Substitutions at a nanobody interface with a gamma-butyrobetaine hydroxylase-like domain

The starting design is a 118-residue nanobody that sits against the strands of its target, a gamma-butyrobetaine hydroxylase-like N-terminal domain-containing protein from Planctomycetota.

Target sequence: MPTADPTDIFEASPSELGITWKDGHRSVYSLHHLRISCPCATCNDLRGKYGPLVINRDTIRLKGVEPTGRYALQLLWNDGHQTGIYAWEFLREICSCPECAKKGAAKS

Starting design: QVKLEESGGGLVQAGGSLRLSCAASGSVSIIKVMGWFRQAPGKEREFVADIEIATGNTYYADSVKGRFTIYRDNYKNTVYLQMNSLKPEDTAVYYCNAVNRRTLLAYWGQGTQVTVSS

Computed backbone of the complex, before any changes:
């Protein structure tokens, strides 16, 4: 079973966030992927009403990240959005690397 | 670990000015960005301004552009926020913020109260 225990968080590029996990797995997320996947109530409501979020790939950036308790990471976006609390388990589930994509529906 | 200490808050009349200071200590070489957020009672914390340490580039929220100026002292790991033409709507606790260049982790000060009376 893949673990959801992060060992490091790092800026992989200006448009990518990286996480290494206790089991040795390494995830790299495009910022666009993270932003459109935001799990907050507002974003869920928008997806329910209007379908997939529309976010500009070229301009979306992080202003920072903030651990929330021991279970999650809050992302502070340059568009002012900061209500997304990304559980570590959720971040592991949405990893889009080739290995994780093969395990099933990578679109979660 | 980075420690941030704010100062300079207080009570001022509308139209007045204040200057906030934030001094960073500890592992200051890791800081990518320093800046300010604010939080009024019952509202979400909102971005005010920041400055990239390596480049000196500054960024401002639309609500403060032209009234607030952020600048730094390279030798003291200190950032200043000059707040001019203050409005009652600027009343909030102002938090200094720093961001780690490698991890993007945010660090926060304890906050300093700014109160603008009409």
């Amino acid at each position: 079973m893949p673990t959801a225990d992060p060992t490091d968080i790092f800026e992989a590029s200006p448009s990518e966030l990286g996480i290494t996990w206790k089991d040795g797995h390494r995830s790299v997320y495009s910022l666009h992927h993270l932003r459109i996947s935001c799990p907050c109530a507002t974003c869920n409501d928008l997806r329910g009403k209007y379908g997939p979020l529309v976010i500009n790939r070229d301009t979306i950036r992080l202003k920072g990240v903030e651990p929330t308790g021991r279970y999650a990471l809050q992302l502070l976006w340059n568009d002012g959005h900061q209500t997304g609390i990304y559980a570590w388990e959720f971040l592991r589930e949405i990893c889009s690397c080739p290995e994780c994509a093969k395990k099933g529906a990578a679109k979660s | 670990q980075v420690k941030l200490e704010e100062s300079g808050g207080g009570l001022v009349q509308a139209g007045g000015s204040l200057r906030l200071s934030c001094a960073a200590s500890g592992s200051v070489s890791i800081i990518k960005v320093m800046g300010w957020f604010r939080q009024a009672p019952g509202k979400e914390r909102e971005f005010v301004a920041d400055i990239e340490i390596a480049t000196g580039n500054t960024y401002y929220a639309d609500s403060v552009k032209g009234r607030f100026t952020i600048y730094r002292d390279n030798y003291k790991n200190t950032v200043y926020l000059q707040m001019n033409s203050l409005k009652p709507e600027d009343t909030a606790v102002y938090y200094c913020n720093a961001v780690n260049r490698r991890t993007l982790l945010a660090y926060w000060g304890q906050g300093t109260q700014v109160t603008v009376s009409s």

Residues are numbered sequentially along each chain, not by an antibody scheme. The binder's CDR3 makes backbone-to-backbone hydrogen bonds from Arg102 to target Glu11, and from Leu104 and Ala106 to target Val65. Binder Lys32, Arg45, Asp50 and Arg102 form salt bridges with target Glu11, Glu66, Lys63 and Asp8, respectively. However plausible, all structures and binding effects described here are computed rather than measured. Each mutant carries substitutions in the binder and is compared with its parent, the best design so far.

1. L104T/A106V alters both residues bonded to target Val65, with Leu104 also packing against target Glu11, Leu62 and Val65. Predicted binding deteriorates sharply. No reliable pose emerges, perhaps because threonine offers less nonpolar surface or because two beta-branched residues fit poorly here.

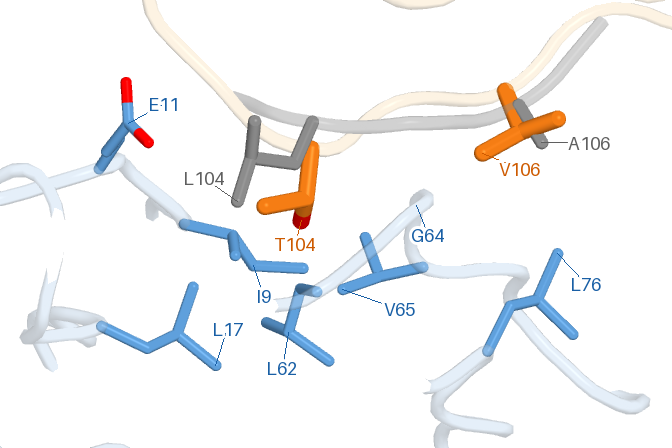
L104T/A106V on the parent's pose, with old side chains gray, new ones orange and target residues, including Glu11 and Val65, blue. Dashes in these pictures mark polar contacts in a single prediction; the text follows the consensus of the predictions, so the two can differ.

2. L105I/A106M replaces a leucine resting on target Val65 and Pro67, and an alanine that contributes a backbone bond. With both introduced, predicted affinity rises, and this mutant becomes the parent. Ile105 retains the Pro67 contact, while Met106 keeps the bond and reaches target Gly64 and Leu76, plausibly burying more nonpolar surface.

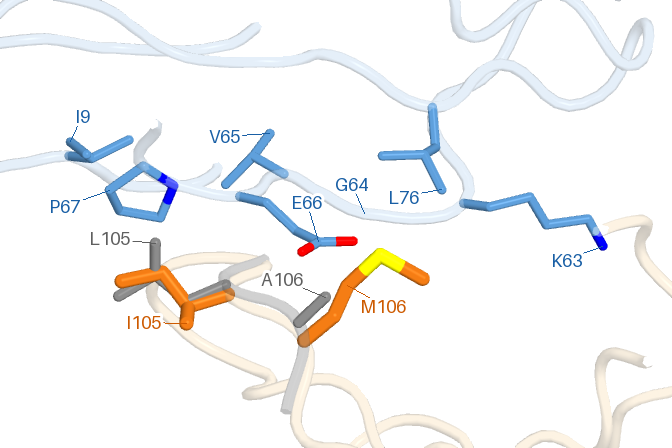
L105I/A106M beside target Gly64, Val65, Pro67 and Leu76.

3. M106A shortens the side chain lying against target Gly64 and Leu76. The predicted consequence is greatly weakened binding. The backbone bond survives, but new contacts from binder Arg45, Val99 and Trp108 to target Gln82, Gly64 and Leu76, respectively, do not compensate. Since Ile105 remains, this comparison isolates the value of methionine.

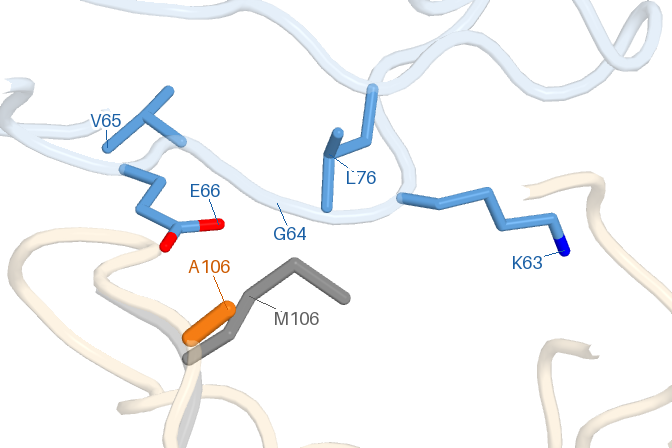
M106A beside target Gly64, Val65 and Leu76.

4. R102H/L104W changes the arginine paired with target Asp8 and the leucine against target Glu11, Leu62 and Val65. Modelled binding deteriorates greatly. The binder cannot be placed with confidence, which could reflect histidine's shorter, mostly neutral side chain, tryptophan's bulk, or both.

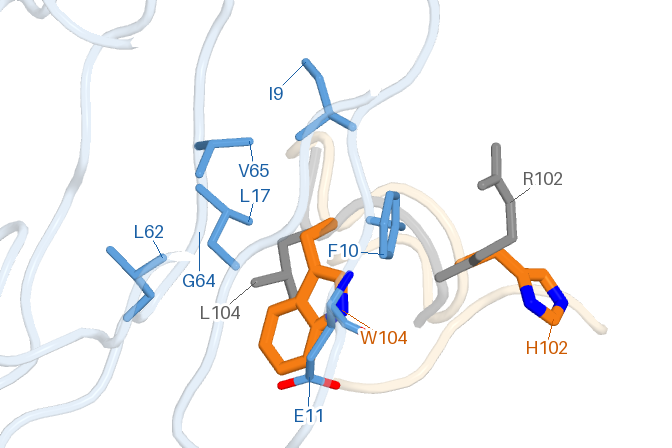
R102H/L104W on the parent's pose, near target Glu11, Leu62 and Val65.

5. Y59W/R102E replaces a CDR2 tyrosine that grazes target Lys63, along with the partner of target Asp8. With these introduced, computed affinity falls steeply, and the pose is uncertain. Repulsion between the new glutamate and Asp8 is a likely cause, although tryptophan may contribute.

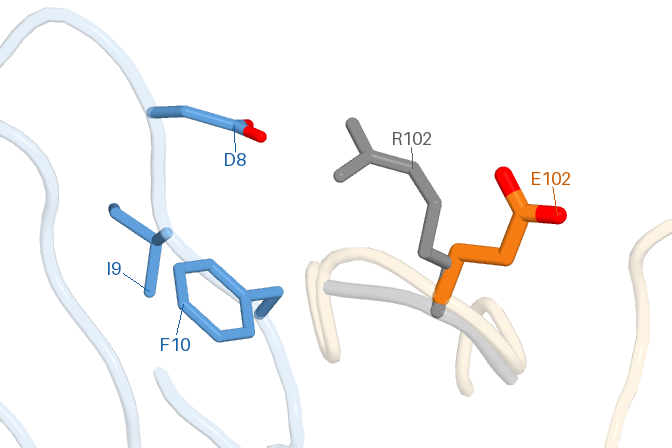
R102E on the parent's pose, near target Asp8, Ile9 and Phe10.

6. Y59S alone removes the aromatic ring from the residue grazing target Lys63. The predicted consequence is greatly strengthened binding, and Ser59 is carried forward. Serine also makes only marginal contact with that lysine, so the contacts do not explain the gain.

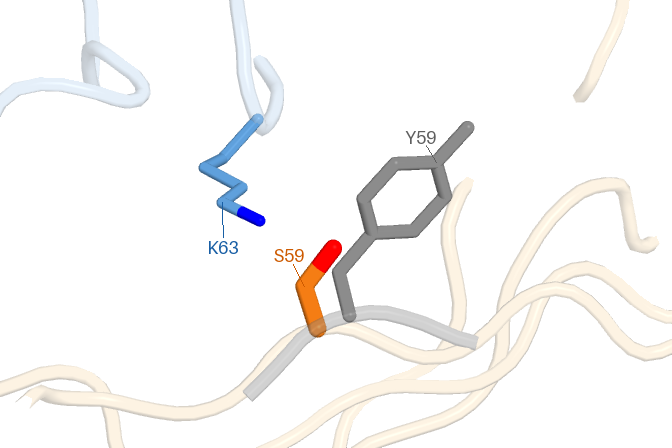
Y59S beside target Lys63.

7. T103H/L104A alters a threonine lightly touching target Ile9, Phe10 and Val65, and the leucine against target Glu11, Leu62 and Val65. Predicted binding deteriorates severely, leaving no dependable pose. Alanine probably cannot fill the leucine's space, though the effect of histidine is not separable.

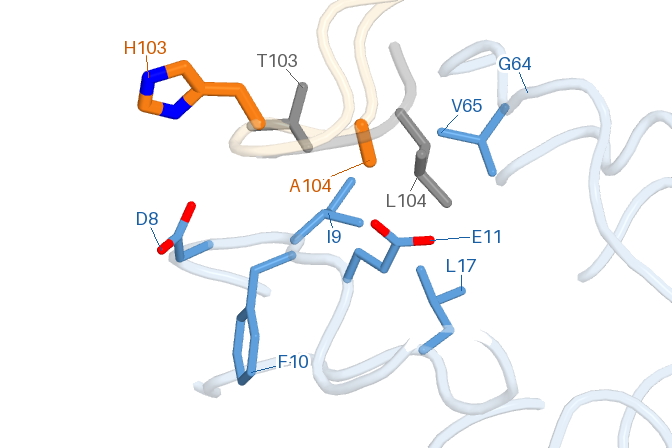
T103H/L104A on the parent's pose, near target Ile9, Phe10, Glu11 and Val65.

8. D50T/V99A replaces the CDR2 aspartate paired with target Lys63 and a CDR3 valine that skims target Lys63 and Gly64. With both introduced, expected affinity falls sharply. No convincing complex results, consistent with loss of the salt bridge, although shrinking the valine may also matter.

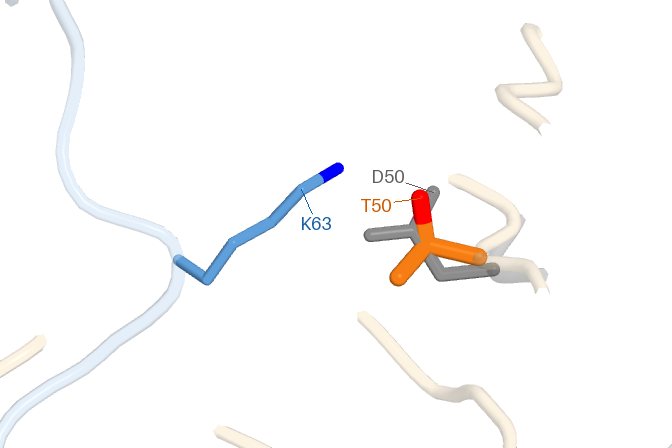
D50T on the parent's pose, near target Lys63.

9. V99F/T103S changes two lightly engaged residues, the first near target Lys63 and Gly64, the second near target Ile9, Phe10 and Val65. The modelled consequence is much weaker binding, without a settled pose. The phenyl ring may be too large, since light contact need not imply spare room.

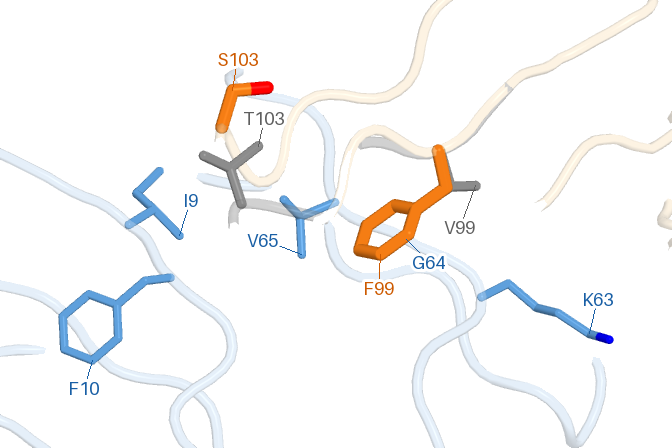
V99F/T103S on the parent's pose, near target Ile9, Phe10, Lys63 and Gly64.

10. I105L/M106A restores the starting residues where isoleucine meets target Pro67 and methionine meets target Gly64 and Leu76. Predicted binding deteriorates. Leu105 still touches Pro67, but Ala106 keeps only its backbone bond, and binder Phe37 loses contact with Leu76 as binder Trp108 gains it. The missing methionine is again the likely cause.

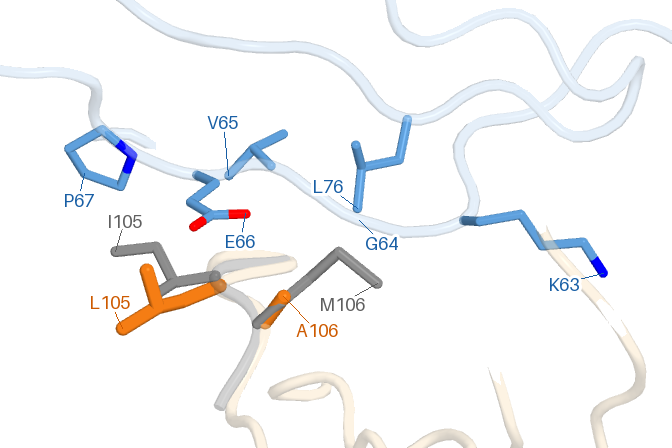
I105L/M106A beside target Gly64, Pro67 and Leu76.

11. V99T/L104S puts hydroxyl groups where valine skims target Lys63 and Gly64 and leucine lies against target Glu11, Leu62 and Val65. With these introduced, computed affinity falls greatly. The binder's placement is unresolved, possibly because small polar side chains substitute poorly for nonpolar packing.

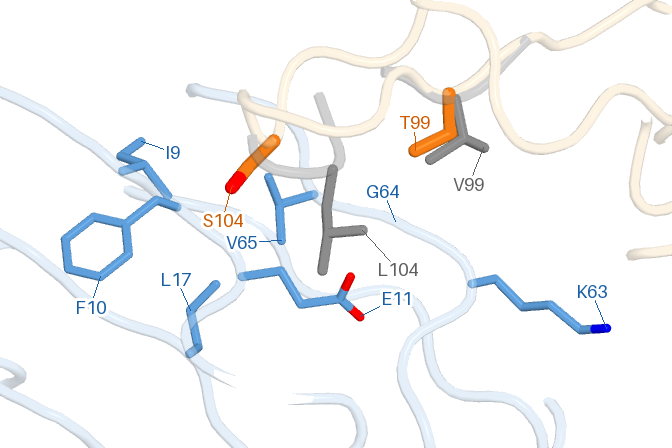
V99T/L104S on the parent's pose, near target Glu11, Lys63, Gly64 and Val65.

12. V33T/N100D changes a CDR1 residue and a CDR3 residue, neither in sustained contact with the target. The predicted consequence is strengthened binding, and this mutant becomes the parent. Neither new residue engages the target steadily, but binder Ser59 now hydrogen-bonds to target Lys63. An indirect adjustment of the loops is possible, and neither substitution can be credited alone.

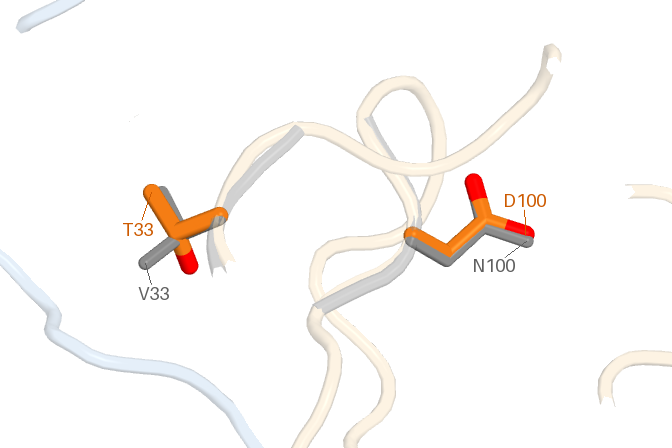
V33T/N100D, with no target residue close enough to be drawn.

13. K32I/R102A replaces the basic residues paired with target Glu11 and Asp8. Modelled binding deteriorates sharply, and no trustworthy pose remains. Neither new side chain can form a salt bridge, suggesting that this acidic patch needs at least one of its positive partners.

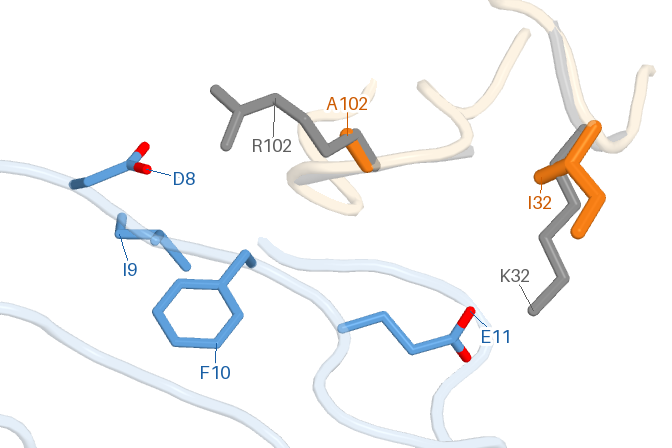
K32I/R102A on the parent's pose, near target Asp8 and Glu11.

14. D50Q/T103L alters the partner of target Lys63 and the threonine brushing target Ile9, Phe10 and Val65. With both introduced, predicted affinity falls steeply. The pose is indeterminate, plausibly because neutral glutamine cannot balance the lysine's charge, although leucine may also intrude.

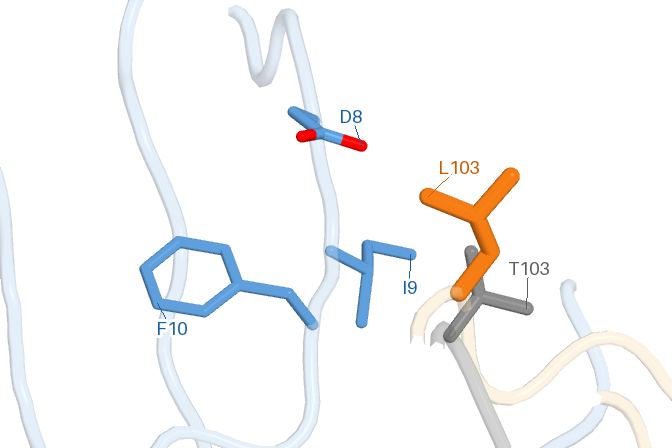
T103L on the parent's pose, near target Asp8, Ile9 and Phe10.

15. D50N/V99I neutralizes the aspartate paired with target Lys63 and enlarges the valine near target Lys63 and Gly64. The computed consequence is greatly weakened binding. Asn50 only grazes the lysine, while Ile99 packs against it and binder Ile105 and Met106 gain contact with target Val65. The added packing apparently cannot replace the salt bridge.

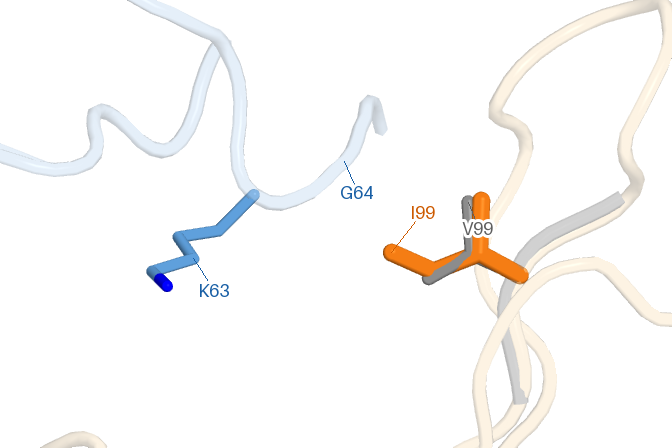
V99I beside target Lys63 and Gly64.

16. V99E places an acid where valine lightly touches target Lys63 and Gly64. Predicted binding deteriorates severely, with no reliable pose. Despite the nearby lysine, this position probably lacks the room or the access to water that glutamate needs.

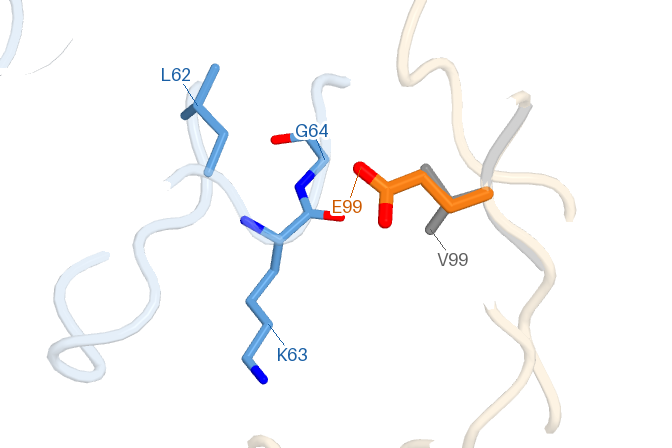
V99E on the parent's pose, near target Leu62, Lys63 and Gly64.

17. L104K/I105F replaces the leucine against target Glu11, Leu62 and Val65, and an isoleucine that in this parent only brushes Val65. With these introduced, expected affinity falls. Lys104 keeps the backbone bond and the Glu11 and Val65 packing but loses Leu62, while Phe105 meets target Ile9, Val65 and Pro67. Lysine's aliphatic stem may imitate leucine only in part.

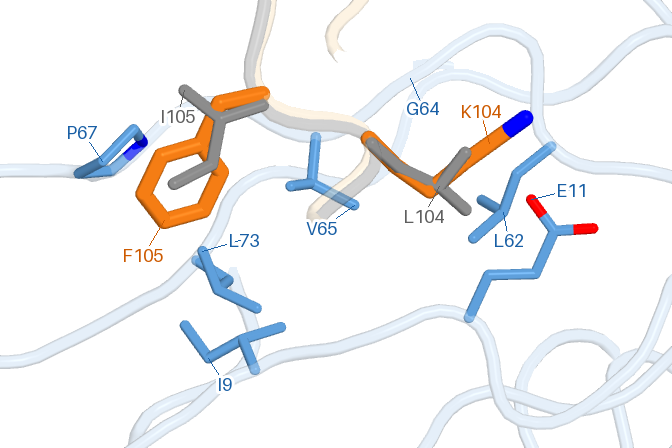
L104K/I105F beside target Ile9, Glu11, Leu62, Val65 and Pro67.

18. D50E/V99Y lengthens the acid paired with target Lys63 and sets a ring where valine skims target Lys63 and Gly64. The predicted consequence is much weaker binding. No well-defined complex emerges although charge is conserved, so tyrosine's bulk or glutamate's extra length may be responsible.

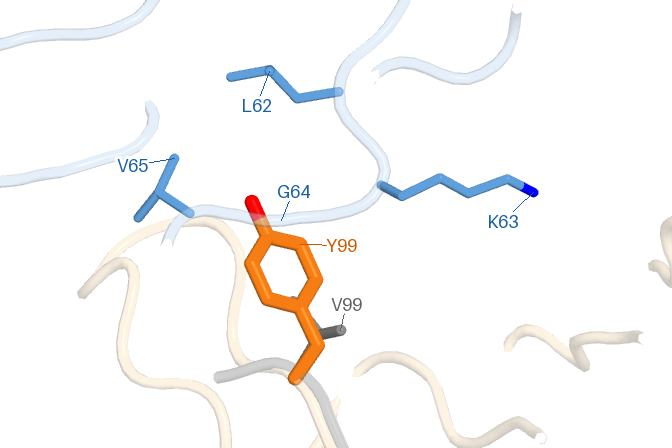
V99Y on the parent's pose, near target Leu62, Lys63, Gly64 and Val65.

The best design overall is mutant 12, which carries V33T/Y59S/N100D/L105I/A106M. It is predicted to bind far better than the starting design, and its interface is modelled with confidence.

Final design: QVKLEESGGGLVQAGGSLRLSCAASGSVSIIKTMGWFRQAPGKEREFVADIEIATGNTSYADSVKGRFTIYRDNYKNTVYLQMNSLKPEDTAVYYCNAVDRRTLIMYWGQGTQVTVSS

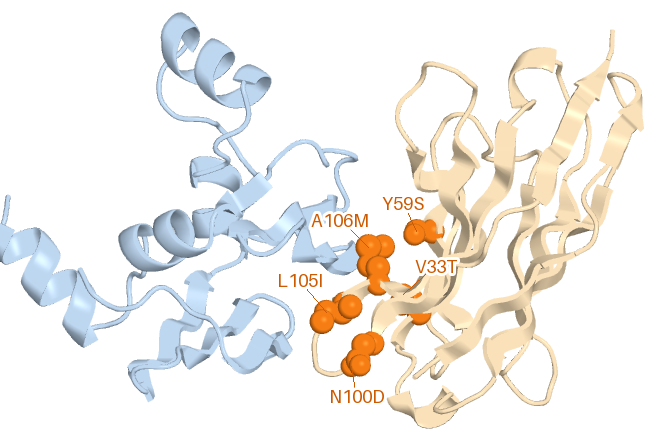
The final complex, with the target pale blue, the binder pale orange and side chains that differ from the start as orange spheres.

Against this target, the predictions favor a CDR3 that bonds to the backbone of target Glu11 and Val65 and supplies nonpolar side chains: leucine at 104 against target Leu62 and Val65, and methionine at 106 against target Gly64 and Leu76. They also favor complementary charges, with binder Lys32 and Arg102 facing target Glu11 and Asp8, and binder Asp50 facing target Lys63, supported by a small serine at 59. In the unvaried framework, Phe37 and Phe47 cover target Leu76 and Lys63, while Arg45 and Trp108 engage target Glu66. Binder Thr33 and Asp100 are favored as a pair.

The clearest things to avoid in the binder are alanine at 106 and glutamate at 99. The predictions also disfavor every other tested replacement of Val99, and those of Lys32, Asp50, Arg102, Thr103 and Leu104, although that evidence comes entirely from paired substitutions.